# An antibody Fv against a DUF2795 domain-containing protein

The starting design is an antibody Fv with no reliably predicted placement on its target, a DUF2795 domain-containing protein from Micromonosporaceae. All structures and outcomes here come from comparing computer predictions, not from measurements.

Target sequence: MPAITRTELLTHVEAAFADGPASRDRLLAYAVGSHARPEVVAVLERLPDKPYSTIRDLWYDLPDVPVTA

Starting design: VH: QVQLVQSGAEVKKPGASVKVSCKASGYTFTVFPINWMRQAPGQGLEWMGWINTDTGGATYADKFQGRVTFTLDTSISTAYMELSRLRSDDTAVYYCARGMPGPFGGILQKWGQGTLVTVSS VL: DVVMTQSPLSLPVTLGQPASISCRSSQSLLGGYGYNLLHWYLQKPGQSPQLLIYLASIREWGVPDRFSGSGSGTDFTLKISRVEAEDVGVYYCMQSFHTPPTFGQGTKLEIK

Co-folded model of the target and the binder:
């Protein structure tokens, strides 16, 4: 399976931030609702249960996820 | 701040039509669908339909099919609901509400303040 | 249409005490995404509805954590751990899985 990238994560979760901060549960709902592959869901499931004000804040908790493959 | 501001109260006679506006501000209008609901005095909420603000495609509840029309003017970020052949049981507060972005457009995150439409002879 | 049945319809509560509202659906609300498309709104006196909980259990931003939602399939519950004066109003559950979306009758929460 291809490695997960920040670009792939963005395609699934960027809409979650359109209204303001997104919680882990909101990010997971958007990933599942956009049919993200299981590896994407698994990465999001490991996030701490806290609100993310912007997509940039998400990357601080996902330092090992590269921008591109 | 995200706001949906609706047009003012209307008094109509049976057989007339009413057009309610819903002006959006503080966000990208075409990203979020607009849903329409109504609430008769002292009663619960009833969904009337929704419009995709990107395509203009509308879906109407069967009860209102043929009497209601949803339109948009995207240049002023405004949605409209027109209800024709009014009757006294159409007396209600009419609401617009913005759906969540993406696959959850039926989740009504932000609501307008409501527009009272009174239909009396 | 999917019928949404709330109980109780009237809920007098003492300040600081818990409250619980039930919502039952005539059909399953568990969507193909694995989420229940059941949402809770509060309509405070003289105001338009506001979203509290979506997808059965996710709190909307800005909603106090004394509100929580649970349930799956056809049976759902909204809980308020400690009722405050600002919680007064009519609570509606709403399903958005089946067309048309439908609301429960409402539960009027009042302070005793």
């Amino acid at each position: 399976m291809p490695a997960i990238t920040r670009t792939e994560l963005l395609t699934h979760v960027e809409a979650a931030f359109a209204d303001g901060p997104a919680s882990r549960d909101r990010l997971l709902a958007y990933a599942v609702g956009s049919h993200a592959r299981p590896e994407v869901v698994a990465v999001l499931e490991r996030l701490p249960d806290k609100p993310y004000s912007t997509i940039r804040d998400l990357w601080y908790d996902l330092p090992d996820v590269p921008v591109t493959a | 701040q995200v706001q949906l501001v609706q047009s003012g109260a209307e008094v109509k006679k049976p057989g007339a039509s009413v057009k309610v506006s819903c002006k959006a501000s503080g966000y990208t209008f075409t990203v979020f669908p607009i849903n329409w609901m109504r609430q008769a005095p002292g009663q619960g909420l009833e969904w009337m339909g929704w419009i995709n603000t990107d395509t203009g495609g509308a879906t109407y509840a069967d009860k209102f099919q043929g009497r209601v029309t949803f339109t948009l003017d995207t240049s002023i970020s405004t949605a409209y609901m027109e209800l024709s052949r009014l009757r006294s049981d159409d007396t209600a507060v009419y609401y617009c509400a913005r759906g969540m972005p993406g696959p959850f457009g039926g989740i009504l995150q932000k609501w307008g303040q409501g527009t009272l439409v009174t239909v009396s002879s | 249409d999917v019928v949404m049945t709330q109980s109780p319809l009237s809920l007098p509560v003492t300040l600081g005490q818990p409250a619980s509202i039930s919502c039952r659906s005539s059909q399953s609300l568990l969507g193909g995404y694995g989420y229940n498309l059941l949402h809770w709104y509060l309509q405070k006196p003289g105001q338009s509805p506001q979203l509290l909980i979506y997808l059965a259990s996710i709190r909307e931003w800005g909603v106090p954590d004394r509100f929580s939602g649970s349930g799956s399939g056809t049976d759902f519950t909204l809980k308020i751990s400690r009722v405050e004066a600002e919680d007064v109003g009519v609570y509606y559950c709403m399903q958005s899985f089946h067309t048309p979306p439908t609301f429960g009758q409402g539960t009027k929460l009042e302070i005793k």

Binder residues are marked HC for the heavy chain or LC for the light chain, and unmarked residues belong to the target. Numbering runs sequentially along each chain, without an antibody numbering scheme.

## HC threonine 55 to serine and LC tryptophan 61 to leucine

The first design combines HC threonine 55 to serine with LC tryptophan 61 to leucine, and is predicted to strengthen binding. The Fv now takes a defined position, with LC Leu61 in CDR-L2 resting against Pro21 in a target loop. HC Ser55, in CDR-H2, makes no consistent contact. A compact hydrophobic side chain may fit beside the proline ring better than a bulky indole, although neither substitution is tested alone. Both are carried forward.

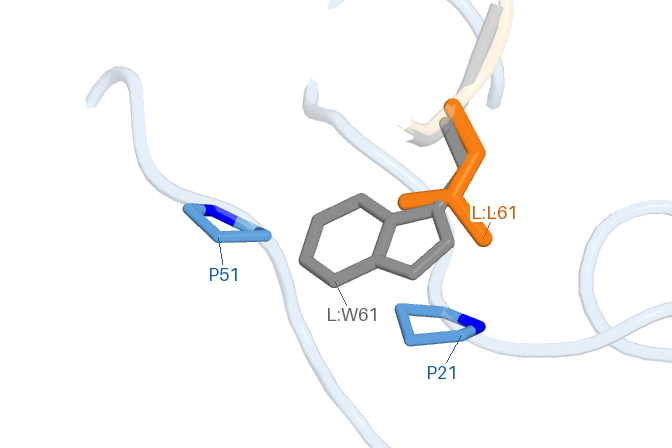
LC tryptophan 61 to leucine near target Pro21 and Pro51, with the old side chain in gray, the new one in orange and target residues in blue. Only one of the repeated predictions is pictured each time, with dashes for its possible hydrogen bonds; some don't hold up in repeat predictions, and the text doesn't count them.

## HC phenylalanine 32 to tyrosine and LC tyrosine 33 to asparagine

With HC phenylalanine 32 to tyrosine and LC tyrosine 33 to asparagine, the modelled interaction gets weaker. In the best design so far, HC Phe32 in CDR-H1 lies against Ala18, and LC Tyr33 in CDR-L1 covers Val32 and His35. The variant cannot be placed with confidence. Both substitutions add polarity at largely nonpolar contacts, so either could be responsible, and neither is kept.

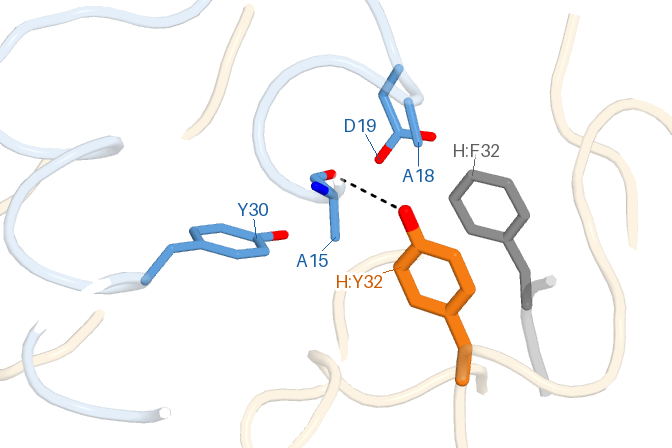
HC phenylalanine 32 to tyrosine, with target Ala15, Ala18, Asp19 and Tyr30.

## HC phenylalanine 32 to arginine and HC arginine 98 to glutamine

Changing HC phenylalanine 32 to arginine and HC arginine 98 to glutamine gives a poorer predicted binder. The pair removes the ring that meets Ala18 and the CDR-H3 charge that forms a salt bridge with Asp19, and no dependable binding arrangement remains. The new arginine apparently cannot make up for these losses, whose separate costs are unknown. Both original residues stay.

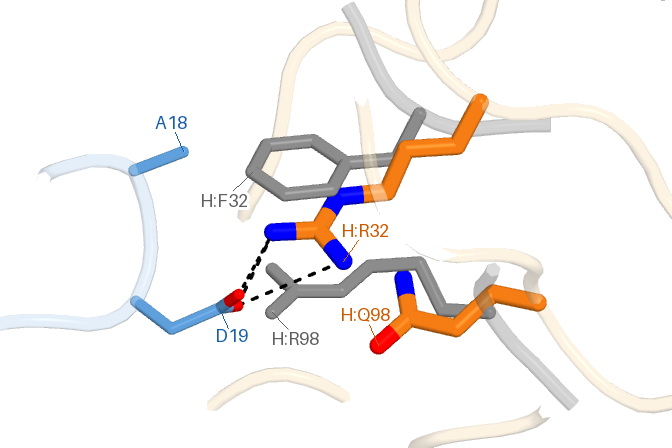
HC phenylalanine 32 to arginine and HC arginine 98 to glutamine, beside target Ala18 and Asp19.

## LC phenylalanine 97 to leucine

LC phenylalanine 97 to leucine, in CDR-L3, brings a predicted gain. Neither side chain touches the target consistently, so the contacts do not explain the result. An indirect effect on how neighbouring binder loops sit is possible. The leucine becomes part of the best design so far.

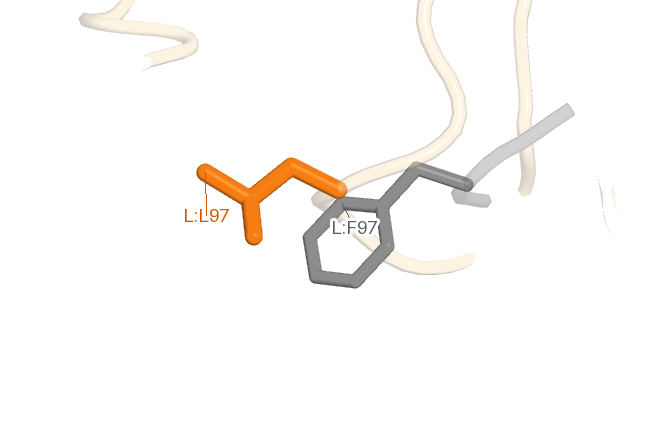
LC phenylalanine 97 to leucine, with no target residue near enough to draw.

## HC lysine 110 to histidine

The substitution of HC lysine 110 to histidine is predicted to weaken binding. This CDR-H3 lysine lies against Asp19, and histidine keeps that contact while adding a hydrogen bond. Histidine is mostly uncharged at neutral pH, so losing a positive charge near the aspartate may cost more than the new bond returns. Lysine is retained.

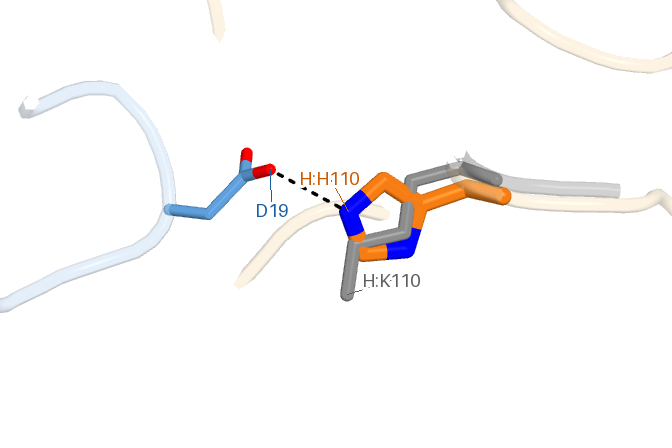
HC lysine 110 to histidine, next to target Asp19.

## HC glutamine 109 to arginine

HC glutamine 109 to arginine, also in CDR-H3, produces a large predicted loss. Glutamine hydrogen-bonds to Tyr30 on a target helix, whereas with arginine the placement of the whole Fv becomes uncertain. The longer, positive side chain may fit that bond poorly and may be repelled by nearby Arg26 of the target. The substitution is dropped.

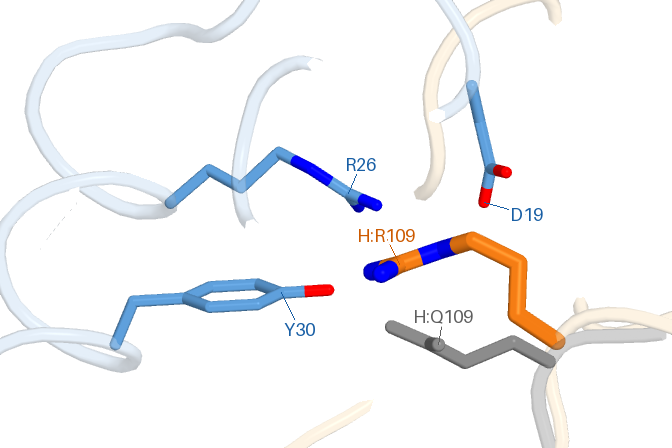
HC glutamine 109 to arginine, overlaid on the earlier design's pose, with target Asp19, Arg26 and Tyr30.

## HC methionine 100 to isoleucine

Changing HC methionine 100 to isoleucine makes the modelled interaction much weaker. From CDR-H3, methionine spans Ala29 and Tyr30, while isoleucine reaches only Tyr30. LC Leu55 picks up Ala29, but HC Lys110, LC Glu60 and LC Leu61 all lose their proximity to Asp19. This suggests that the shorter, branched side chain shifts how the Fv sits. Methionine stays.

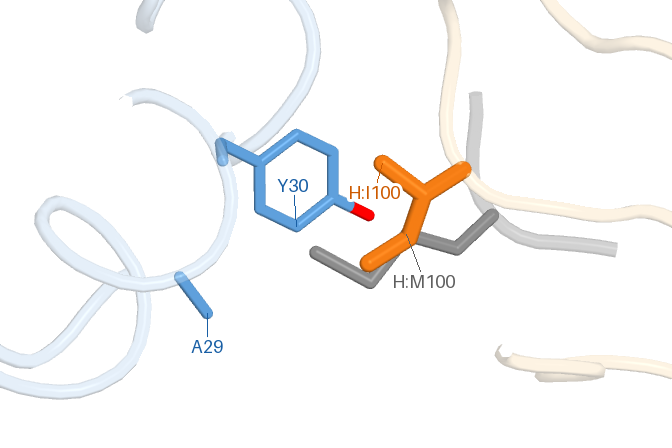
HC methionine 100 to isoleucine, with target Ala29 and Tyr30.

## HC methionine 100 to leucine and LC leucine 61 to tryptophan

The design pairing HC methionine 100 to leucine with LC leucine 61 to tryptophan is a far poorer predicted binder. It alters two contact patches, since HC Met100 meets Ala29 and Tyr30 and LC Leu61 by now lies along Asp19, Gly20 and Pro21. No well-defined complex is predicted. This design alone cannot divide the loss between the substitutions, and both are discarded.

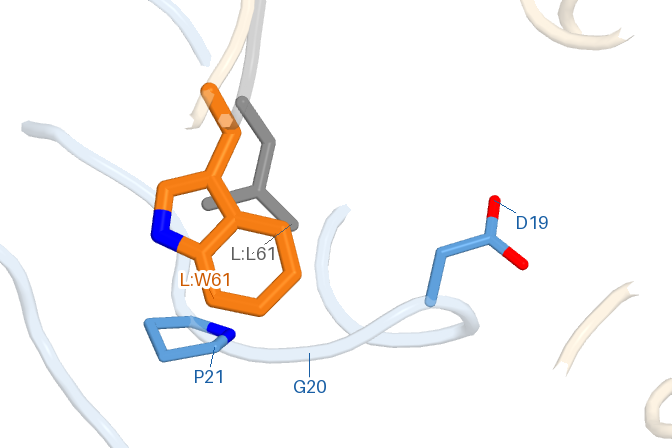
LC leucine 61 to tryptophan, beside target Asp19, Gly20 and Pro21.

## HC methionine 100 to leucine

On its own, HC methionine 100 to leucine is predicted to weaken binding greatly. Leucine only grazes Arg26 and Tyr30, HC Phe104 comes away from Val32 and Gly33, and HC Lys110 loses Asp19. Since both branched replacements fare badly, methionine's length and flexibility probably matter beyond its hydrophobicity, and it is kept. The Fv does hold a defined position here, which hints that LC Trp61 contributes to the uncertain placement of the previous design.

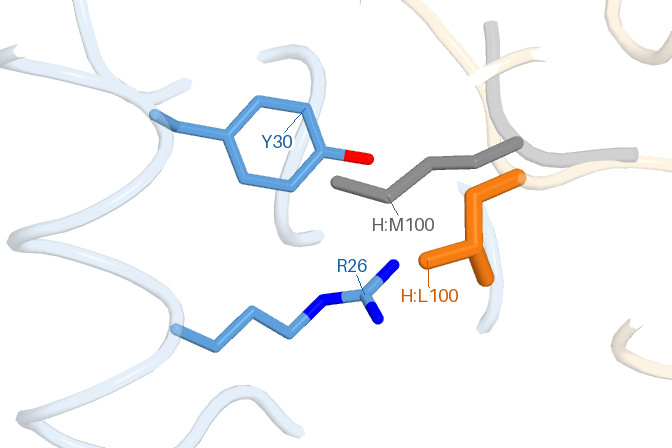
HC methionine 100 to leucine, with the earlier binder overlaid on the new pose near target Arg26 and Tyr30.

## HC proline 103 to serine

With HC proline 103 to serine, in CDR-H3, the modelled interaction gets much stronger. Proline simply rests on Gly33. Serine forms a backbone-to-backbone hydrogen bond with that glycine and also bonds to its backbone through the side chain. Elsewhere, LC Tyr33 gains contact with Val41.

Proline has neither a backbone NH nor a hydroxyl. Serine supplies both, which plausibly suits the exposed backbone of a glycine near the end of a helix. This becomes the best design so far.

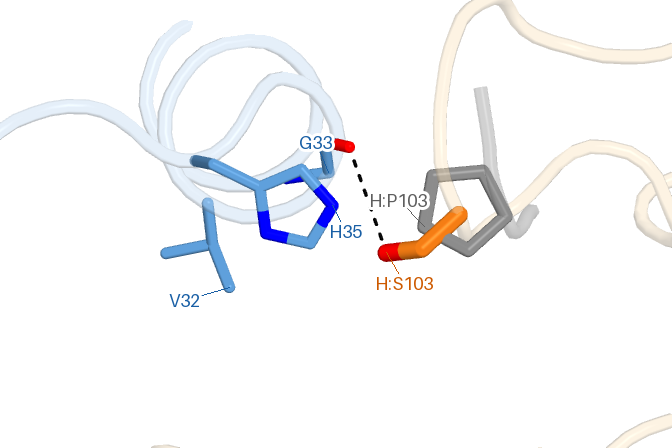
HC proline 103 to serine, with target Val32, Gly33 and His35.

## HC phenylalanine 32 to tyrosine and HC alanine 58 to threonine

Together, HC phenylalanine 32 to tyrosine and HC alanine 58 to threonine cause a large predicted loss. HC Phe32 now sits against both Ala15 and Ala18, and tyrosine exchanges this packing for a hydrogen bond to the Ala15 backbone. HC Met100 also loses Ala29, and LC Tyr33 loses Val41. HC position 58, in CDR-H2, has no lasting target contact in either form, so the tyrosine is the likelier cause, though it is not isolated. Neither is carried forward.

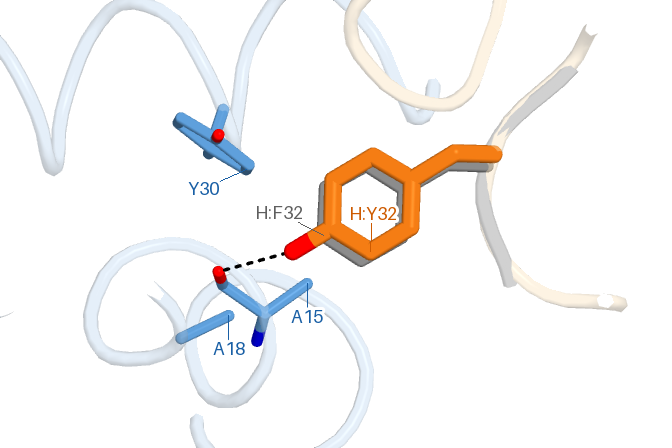
HC phenylalanine 32 to tyrosine, near target Ala15, Ala18 and Tyr30.

## HC glutamine 109 to glutamate and LC asparagine 36 to serine

Combining HC glutamine 109 to glutamate with LC asparagine 36 to serine is predicted to weaken binding sharply. Glutamate preserves the hydrogen bond to Tyr30 and adds a salt bridge with Arg26, but it also brings negative charge close to Asp19, which loses its contact with LC Leu61. That repulsion may outweigh the new bridge. LC position 36, in CDR-L1, makes no regular contact before or after, though an indirect effect remains possible. The pair is set aside.

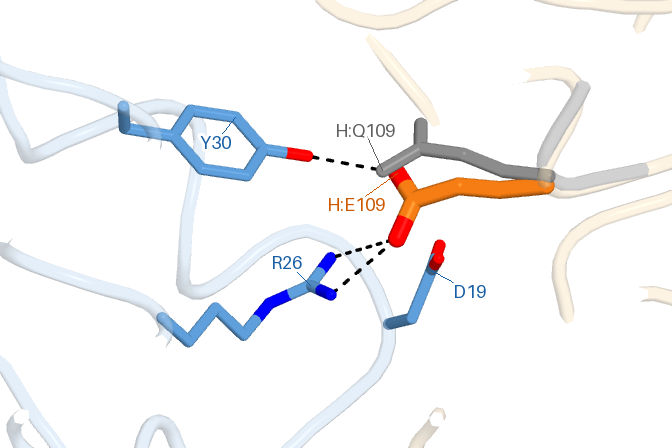
HC glutamine 109 to glutamate, among target Asp19, Arg26 and Tyr30.

## LC isoleucine 58 to lysine

LC isoleucine 58 to lysine, in CDR-L2, yields a much poorer predicted binder. Lysine touches Asp25 as isoleucine does and adds a salt bridge to it, while HC Phe32 gains contact with Tyr30. These contacts do not account for the loss. One possibility is that an exposed salt bridge repays little of the cost of ordering and partly desolvating a lysine. Isoleucine remains.

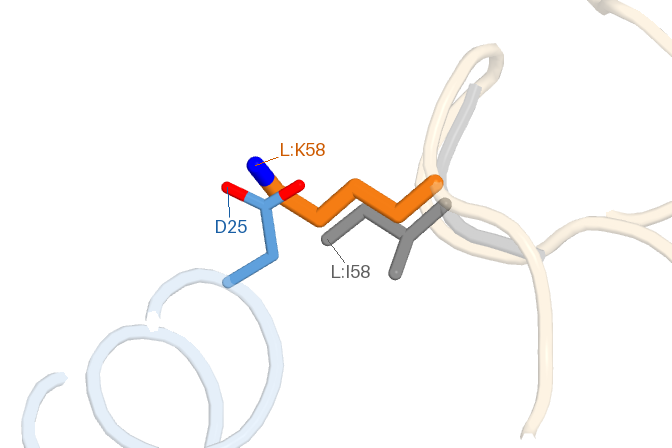
LC isoleucine 58 to lysine, beside target Asp25.

## HC proline 101 to leucine

Changing HC proline 101 to leucine leads to a steep predicted loss. Both residues lie against Tyr30, and leucine also reaches Ser34, but LC Tyr33 no longer meets Val41. Proline restricts the backbone and may hold CDR-H3 in a useful shape here, even though the proline at HC position 103 is better replaced. HC Pro101 is kept.

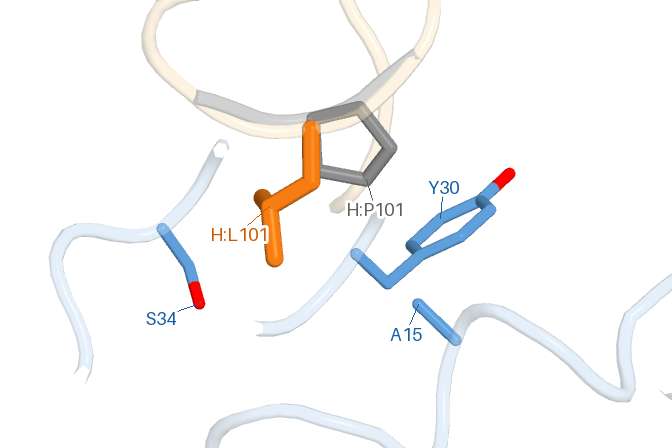
HC proline 101 to leucine, with target Ala15, Tyr30 and Ser34.

## LC tyrosine 33 to leucine

After the substitution of LC tyrosine 33 to leucine, the modelled interaction is far weaker. Tyrosine bridges Val32 and Val41, whereas leucine touches only Val32. The reach and broad face of the ring seem necessary to cover both valines, and the tyrosine stays.

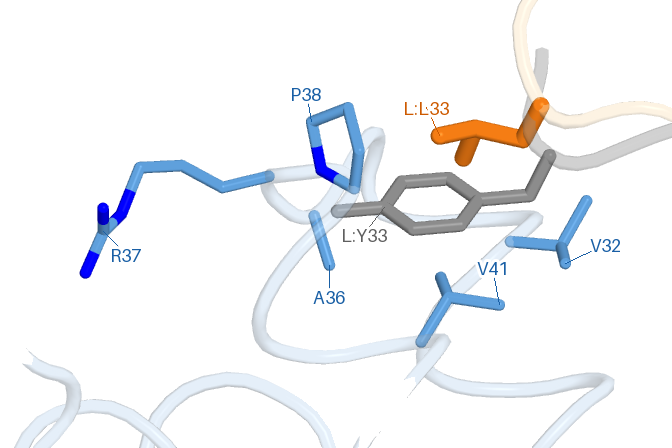
LC tyrosine 33 to leucine, with the earlier binder overlaid on the new pose near target Val32, Pro38 and Val41.

## LC glutamate 60 to arginine

LC glutamate 60 to arginine, in CDR-L2, is predicted to weaken binding severely. The glutamate sits near the similarly charged Asp19 but forms a salt bridge with Arg26. With the charge reversed, the Fv has no clear position on the target. Pairing with Arg26 appears to matter more than relieving repulsion from Asp19, and glutamate is retained.

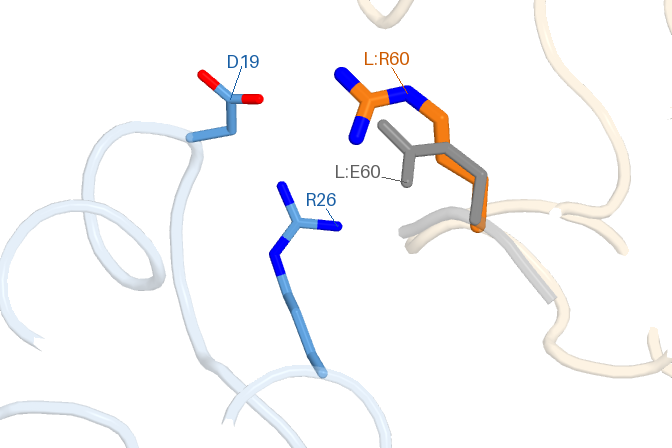
LC glutamate 60 to arginine, overlaid on the earlier design's pose, with target Asp19 and Arg26.

## HC proline 101 to methionine and HC serine 103 to threonine

The design with HC proline 101 to methionine and HC serine 103 to threonine shows a large predicted loss. The replaced residues provide packing against Tyr30 and the hydrogen bonds to Gly33, and the new complex is too uncertain to assign contacts. Removing the proline may loosen the loop, or threonine's extra methyl group may crowd the target backbone. Neither substitution is adopted.

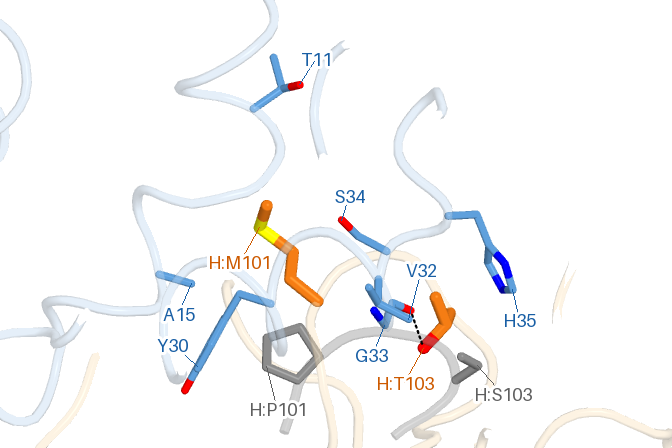
HC proline 101 to methionine and HC serine 103 to threonine, with target residues including Tyr30, Gly33 and Ser34.

## HC phenylalanine 32 to isoleucine

HC phenylalanine 32 to isoleucine makes a far poorer predicted binder. Without the ring that lies across Ala15 and Ala18, the Fv is no longer reliably placed. Isoleucine is also hydrophobic, so shape probably matters. A preference for a flat, wholly nonpolar ring would also fit the paired designs containing tyrosine or arginine here. Phenylalanine stays.

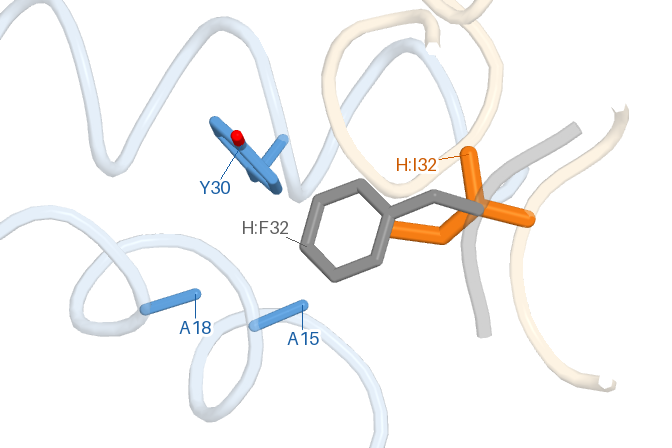
HC phenylalanine 32 to isoleucine, overlaid on the earlier design's pose, with target Ala15, Ala18 and Tyr30.

## The final design

The best design overall carries HC threonine 55 to serine, HC proline 103 to serine, LC tryptophan 61 to leucine and LC phenylalanine 97 to leucine. It is a far better predicted binder than the starting design, and its interface is modelled with confidence.

Final design: VH: QVQLVQSGAEVKKPGASVKVSCKASGYTFTVFPINWMRQAPGQGLEWMGWINTDSGGATYADKFQGRVTFTLDTSISTAYMELSRLRSDDTAVYYCARGMPGSFGGILQKWGQGTLVTVSS VL: DVVMTQSPLSLPVTLGQPASISCRSSQSLLGGYGYNLLHWYLQKPGQSPQLLIYLASIRELGVPDRFSGSGSGTDFTLKISRVEAEDVGVYYCMQSLHTPPTFGQGTKLEIK

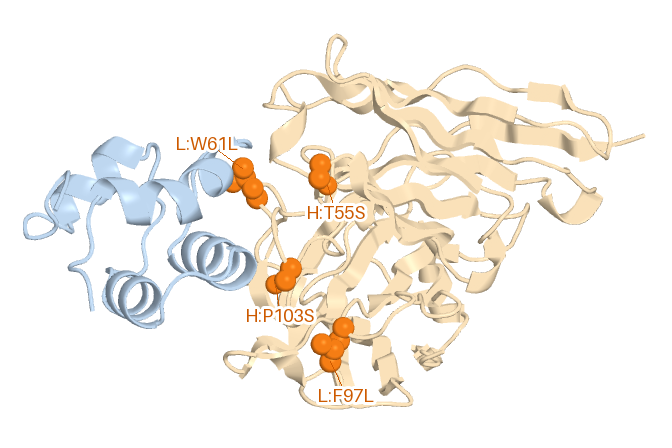
The whole final complex, with the target in pale blue, the binder in pale orange and side chains that differ from the start as orange spheres.

## What this target wants from a binder

The predictions favor a CDR-H3 fitted closely to the target helix running from Asp25 to Gly33. Long, unbranched HC Met100 covers Ala29 and Tyr30, rigid HC Pro101 meets Tyr30, and aromatic HC Phe104 lies over Ala29, Val32 and Gly33. Neutral polar residues supply the hydrogen bonds, from HC Gln109 to Tyr30 and from the small HC Ser103 to the Gly33 backbone.

Around this core, they favor aromatic rings on small nonpolar residues: HC Phe32 on Ala15 and Ala18, LC Tyr33 across Val32 and Val41, and LC Tyr35 on Val32. Aliphatic side chains suit CDR-L2, with LC Ile58 against Asp25 and LC Leu61 along the loop from Asp19 to Pro21. HC Arg98 and LC Glu60 provide opposite charges for Asp19 and Arg26 respectively. The roles of HC Phe104 and LC Tyr35 rest on modelled contacts alone, as neither is varied.

The predictions argue against branched residues at HC position 100, replacing HC Pro101, trading the rings of HC Phe32 or LC Tyr33 for aliphatic side chains, and altering charge near Asp19, Asp25 and Arg26. Several designs gain a hydrogen bond or salt bridge and are still poorer predicted binders, so a new polar contact looks most promising when it leaves the surrounding packing and charge balance intact.